Shaping a minibinder against a group II intron maturase domain

The starting design was a helical minibinder of 67 residues, which sat with its third helix against a largely helical surface of a bacterial group II intron maturase-specific domain-containing protein. All structures here were computed, so every effect on binding is a prediction rather than a measurement.

Target sequence: MYWSHEAFQDFRHRLRELTGRSWGVSMAYRIRKLNEYIRGWIQYFGLSEYYRPLPELDAWLRQRLRMCFWKQWRYVRTKVRELLKLGTAKKTAILTALSRKGPWHLSRTLATQTGMTNQWLAESLGLVSIRALWIALHYPT

Starting binder sequence: MPLSPDDRERVARYSRAARAFDREHPGASDRELADYLRERFKADDGPLFDFTIYLAIARVVRERRDQ

Along binder helix 3, F51 lay against target A122 and E123, T52 against S129, I53 against A132 and I135, A56 against A132 and L133, and V60 against A136 and L137. Binder R59 stood close to another positive residue, target R39. From helix 2, R31 hydrogen bonded to the backbone of target E123, while R38 formed a salt bridge with its side chain. Near the binder's N terminus, M1 met target Y51, and L3 and R8 met target Y139. Each step mutated the parent, meaning the best design up to that point.

The first step combined R38K in helix 2 with F51H and I53V in helix 3, and was predicted to be tolerated, with little net change. The lysine lost the salt bridge to target E123, the histidine kept E123 but left A122, and the valine preserved the isoleucine's contacts. New packing elsewhere, including binder V11 on target Y139, may have compensated. The starting design remained the parent.

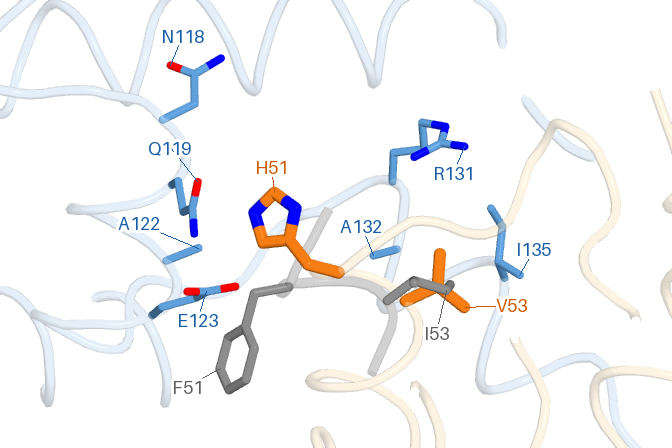
I53V and F51H beside target A122, E123, A132 and I135, with old side chains in gray, new ones in orange and target residues in blue. In every panel, a dashed line is a polar contact in that particular model; some don't hold up in repeat predictions, and the text doesn't count them.

Next came M1I at the N terminus, R31L in helix 2 and E63H in helix 3, which were predicted to diminish binding greatly. The variant could not be placed reliably on the target and was dropped. Leucine cannot reproduce the arginine's hydrogen bond to the backbone of target E123, a plausible cost, although the other mutations may have contributed.

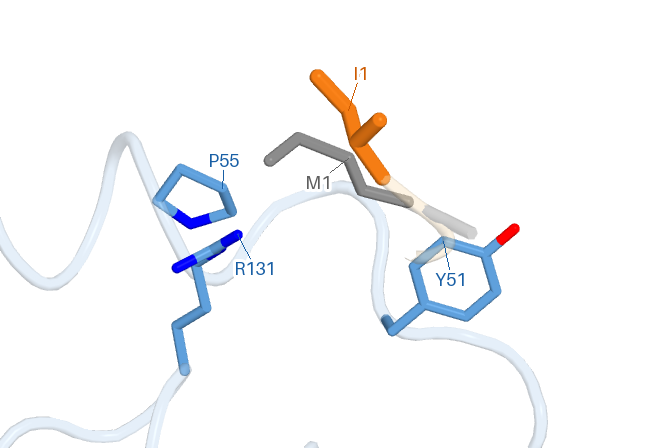
M1I laid onto the parent's pose, near target Y51, P55 and R131.

With R8Q alone, in helix 1, the modelled interaction got stronger. Glutamine rested against target Y139 as arginine had, and binder R19 gained contact with target T141. The benefit belonged to this mutation, though the unchanged partner at position 8 did little to explain it. This variant became the parent.

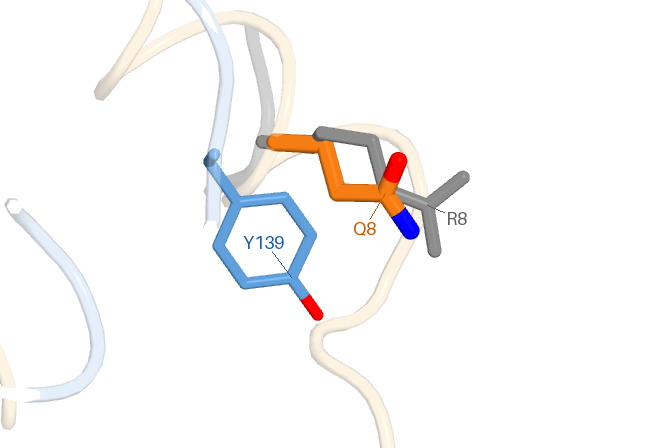
R8Q next to target Y139.

M1P at the N terminus, with T52S and E63D in helix 3, was predicted to boost binding. The proline only grazed target Y51, and the serine touched target S129 more lightly than threonine had. Aspartate kept the salt bridge that the parent's glutamate made with target R39 and added a hydrogen bond to target Q43, suggesting that the shorter acid fitted well. Binder P2, A12 and L55 also gained packing, while R19 and R31 lost some. All three mutations were carried forward.

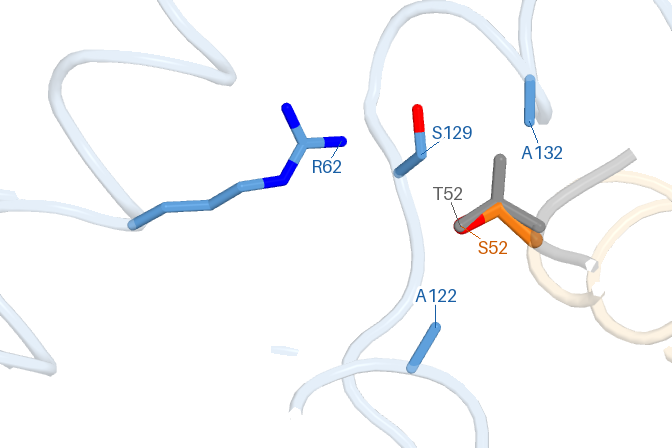
T52S among target R62, A122, S129 and A132.

The following step placed Q8H, R31Y and F51Y in helices 1, 2 and 3, and the predicted effect was strongly negative. No dependable pose emerged, so the parent stayed. Binder R31 and F51 had both met target E123, and bulkier rings might have crowded that spot.

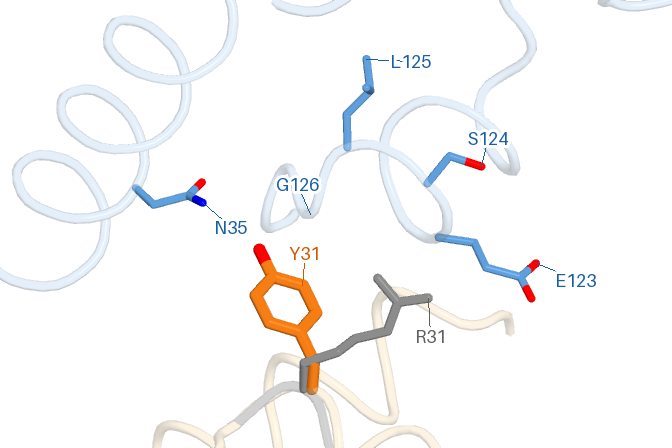
R31Y overlaid on the parent's pose, with target N35 and E123 through G126.

L3I in the N-terminal loop, with R31W and R38H in helix 2, was expected to hurt badly. The variant had no trustworthy placement and was discarded. Both arginines had held target E123, one by its backbone and one by its charge, and tryptophan and a mostly neutral histidine were probably poor substitutes.

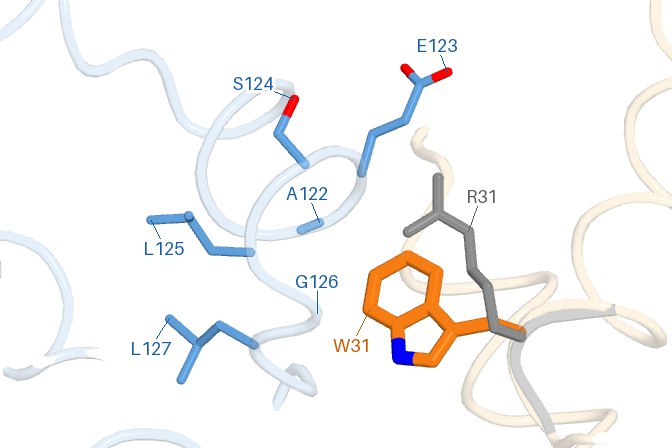
R31W on the parent's pose, alongside target A122 through L127.

Within helix 3, L55F, A56L and D63Y were predicted to be severely damaging. The binding arrangement became uncertain, and none was kept. Binder A56 had fitted against target A132 and L133, where leucine may have lacked room, and tyrosine at 63 removed the charge that had paired with target R39.

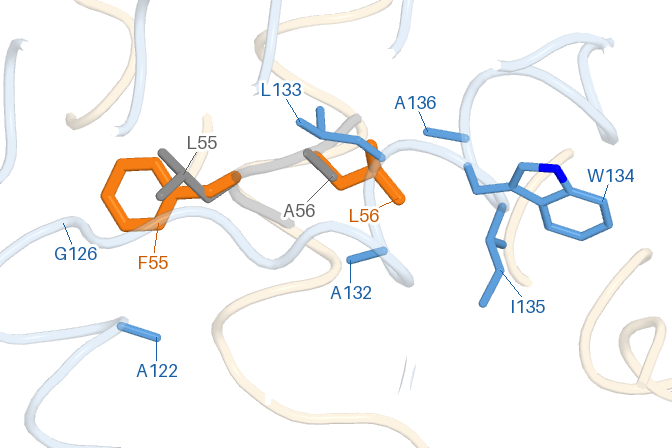
A56L and L55F superimposed on the parent's pose, near target A122, G126, A132 and L133.

R19E, R31Q and R59Y, in helices 1, 2 and 3 respectively, were predicted to be advantageous. Binder position 19 still only brushed target T141, and Q31 kept the hydrogen bond to the backbone of target E123. The main change was at 59, where tyrosine replaced a positive charge beside target R39, packed against R39 and V128, and hydrogen bonded to target N35 and the backbone of G126. Trading repulsion for these contacts was a likely source of the gain, though it was not tested alone. Binder D63 lost its bond to target Q43, but the variant became the parent.

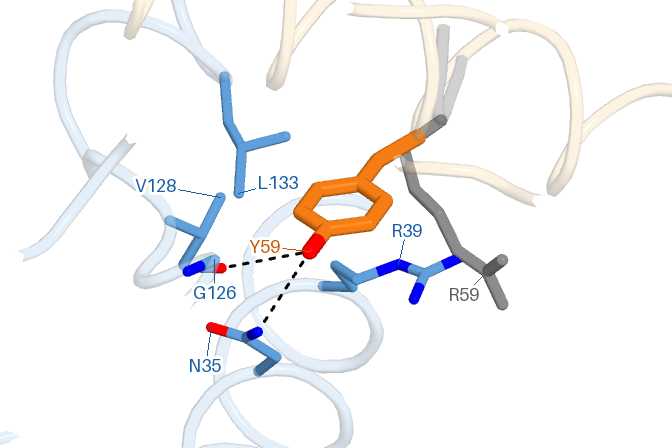
R59Y with target N35, R39, G126, V128 and L133.

Y14A in helix 1, A43G in a loop and I53M in helix 3 had a positive predicted effect. Neither binder position 14 nor 43 contacted the target consistently, before or after. Methionine kept target A132 and I135 and also reached A136, as a longer, flexible side chain can. Binder Q31 and L55 gained packing, whereas L3 left target I135 and binder D30 lost a salt bridge to target R39. The three mutations passed together into the parent.

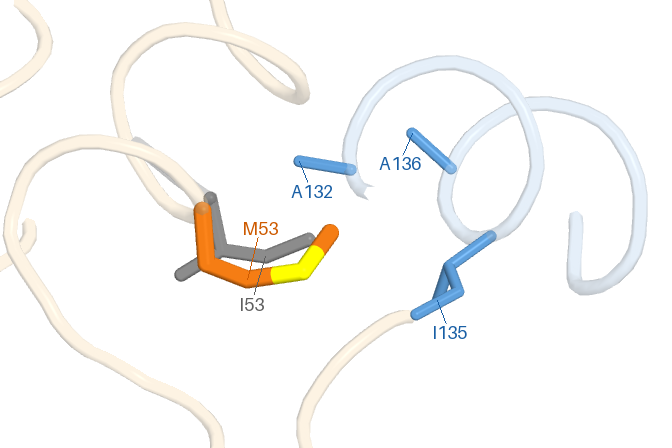
I53M against target A132, I135 and A136.

The combination of L3R in the N-terminal loop with F51P and L55V in helix 3 was predicted to diminish binding sharply, and was rejected. No reliable complex was obtained. All three original residues had supplied nonpolar packing, L3 on target Y139 and the others around target A122. Proline, which lacks a backbone amide hydrogen, may also have disturbed the helix.

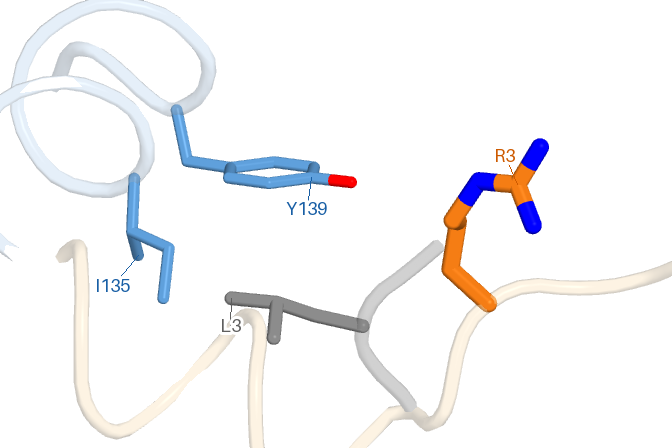
L3R laid onto the parent's pose, beside target I135 and Y139.

With A12V in helix 1 and L55A and Y59F in helix 3, the modelled interaction got much weaker. Valine only skimmed target T141, and alanine at 55 gave up the packing on target A122 and G126. Phenylalanine still lay against target R39, now also meeting Q43 and L133, but the hydrogen bonds to N35 and G126 were gone. This suggested that the tyrosine hydroxyl, the leucine's reach, or both mattered. The parent was retained.

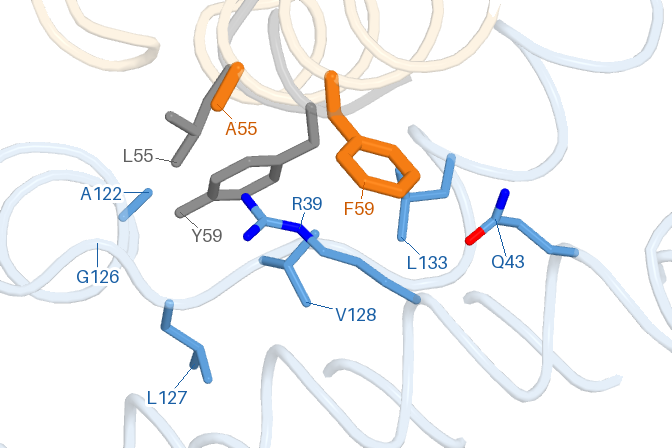
Y59F and L55A with target R39, Q43, A122, G126 and L133.

S15H in helix 1, joined by M53F and D63F in helix 3, was expected to hurt. Where serine had made no lasting contact, histidine hydrogen bonded to the backbone of target A136 and Y139 and packed against P140 and T141. However, F53 made only glancing contact with target A132 and I135, and F63 exchanged the salt bridge to target R39 for packing on Q43. The losses apparently outweighed the new contacts, and the set was dropped.

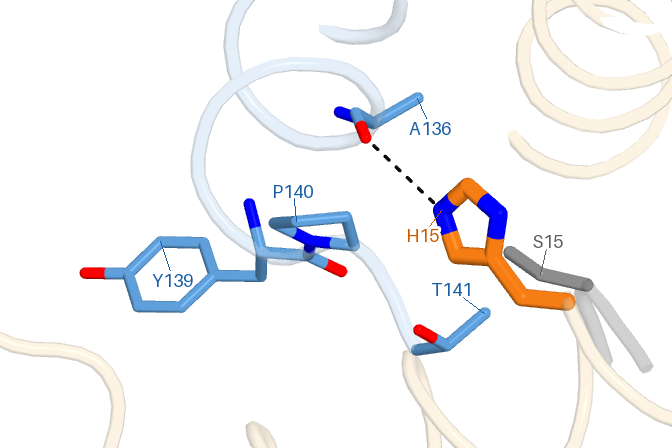
S15H near target A136, Y139, P140 and T141.

For A12L in helix 1 with L55I and A56K in helix 3, the predicted effect was heavily negative. The variant found no convincing position and was set aside. As with A56L, a larger residue replaced the alanine facing target A132 and L133, and this one would also have brought a charge onto a nonpolar surface.

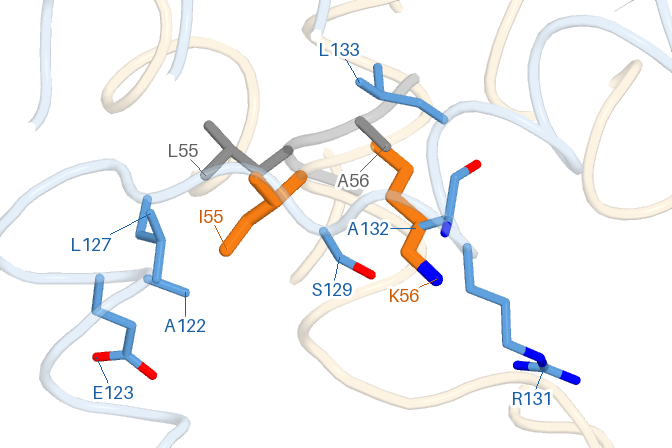
A56K and L55I on the parent's pose, near target A122, S129, A132 and L133.

Q31A in helix 2, with F51L and Y59R in helix 3, made the modelled interaction far weaker. Alanine lost the contact with target G126, and leucine held target E123 but not A122. Arginine kept the hydrogen bond to the G126 backbone, yet lost target N35 and V128 and put a positive charge beside R39 again, probably restoring the repulsion. The parent was unchanged.

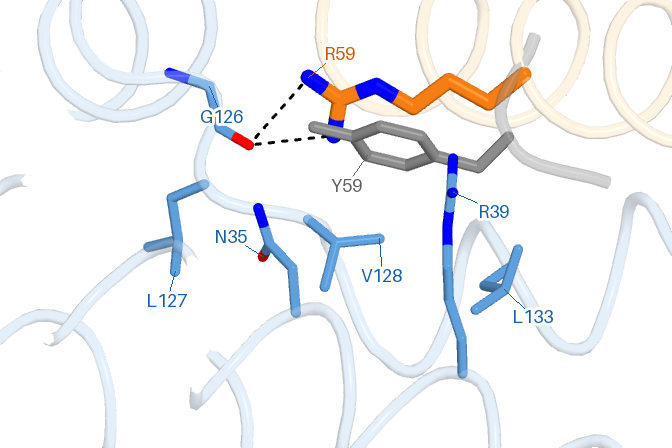
Y59R among target N35, R39, G126 and V128.

Another step introduced A12R in helix 1, R38I in helix 2 and L48Y in the loop before helix 3, and was predicted to be very damaging. Its pose was unresolved, and it was not kept. Isoleucine could not form a salt bridge with target E123, but losing that bridge had been tolerated in the first step. Added bulk against target T141 or I135, the partners of binder A12 and L48, may therefore have contributed.

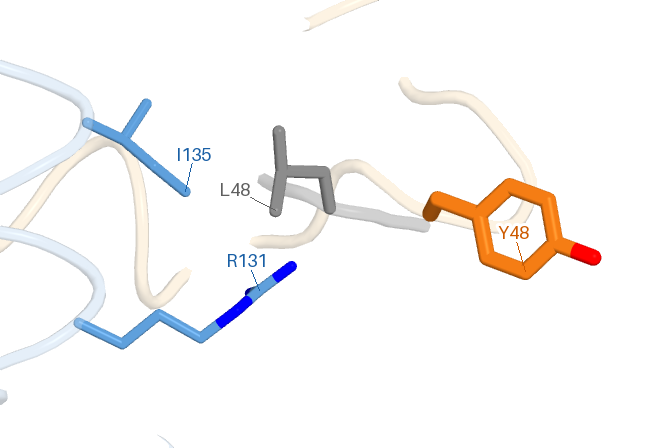
L48Y overlaid on the parent's pose, by target R131 and I135.

L3F in the N-terminal loop, with F51R and Y59R in helix 3, was expected to hurt greatly and was also discarded. With no credible pose, only the old contacts offered clues: the mutations altered the leucine on target Y139 and removed the rings lying against target A122 and R39.

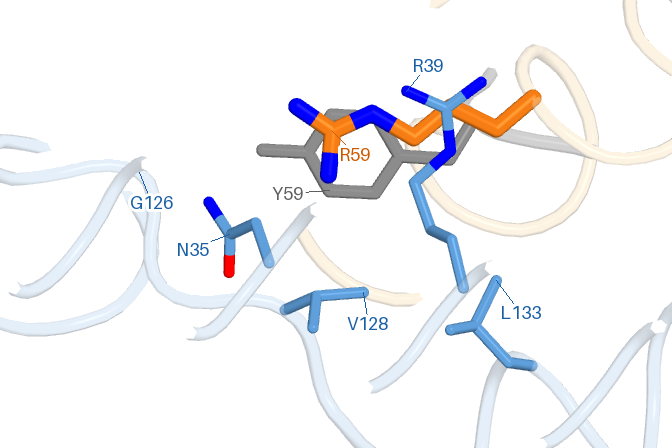
Y59R with target N35, R39, G126, V128 and L133.

E19R in helix 1 and S52T and Y59R in helix 3 each restored a starting residue, and the modelled interaction became much weaker. Binder position 19 stayed clear of the target, and threonine regained packing on target S129. Arginine still reached target G126 and V128, but lost the bond to N35 and again faced the like charge of R39. That made position 59 the likeliest cause, and the parent stood.

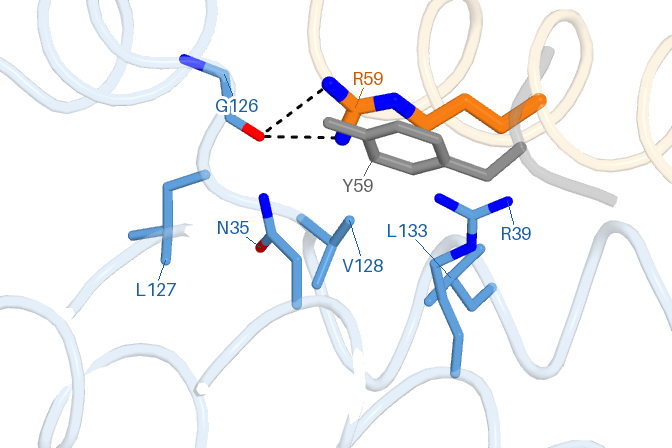
Y59R beside target N35, R39 and G126 through V128.

Q31R in helix 2, L48V in the following loop and V60P in helix 3 were predicted to diminish binding severely, and were not adopted. The binder's placement was left in doubt. Arginine at 31 had served in earlier parents, so suspicion fell more on shortening L48 against target I135, and especially on proline, which could have kinked the helix where V60 met target A136 and L137.

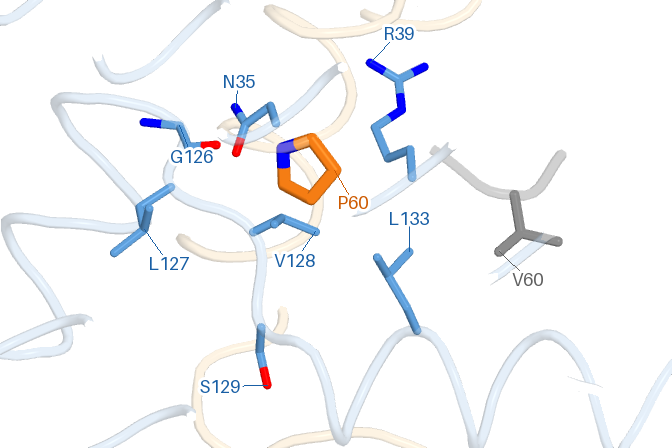
V60P superimposed on the parent's pose, near target N35, R39, V128 and L133.

The best design overall was thus the parent produced by Y14A, A43G and I53M, which also carried M1P, R8Q, R19E, R31Q, T52S, R59Y and E63D. Its modelled interaction was far stronger than that of the starting design, and its interface was predicted with confidence.

Final binder sequence: PPLSPDDQERVARASRAAEAFDREHPGASDQELADYLRERFKGDDGPLFDFSMYLAIAYVVRDRRDQ

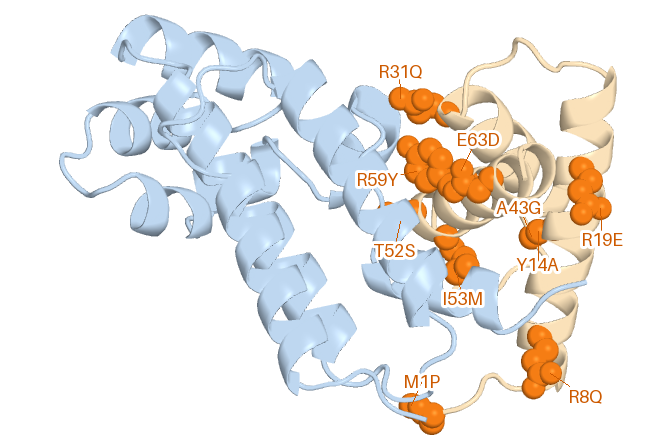
The whole final complex, with the target in pale blue, the binder in pale orange and side chains that differ from the start as orange spheres.

Against this target, the predictions favored a nonpolar face on binder helix 3: F51 and L55 around target A122, and a flexible M53, a small A56 and V60 along the target helix from A132 to L137. Beside target R39 they favored tyrosine at binder position 59, able both to pack and to hydrogen bond, and an acid at 63. In support, the binder offered glutamine or arginine at 31 for the target backbone around E123 and G126, R38 for a seemingly dispensable salt bridge, L48 for target I135, and P1 for target Y51. Binder L3, Q8, V11 and A12 covered the target's tail at Y139 and T141.

The predictions disfavored variants with a positive charge at binder position 59, bulky hydrophobic residues at 31, larger residues at 12 or 56, replacements for L55, aromatics at 63, or proline in helix 3. Because these mutations always came with others, each warning was an inference from recurring patterns.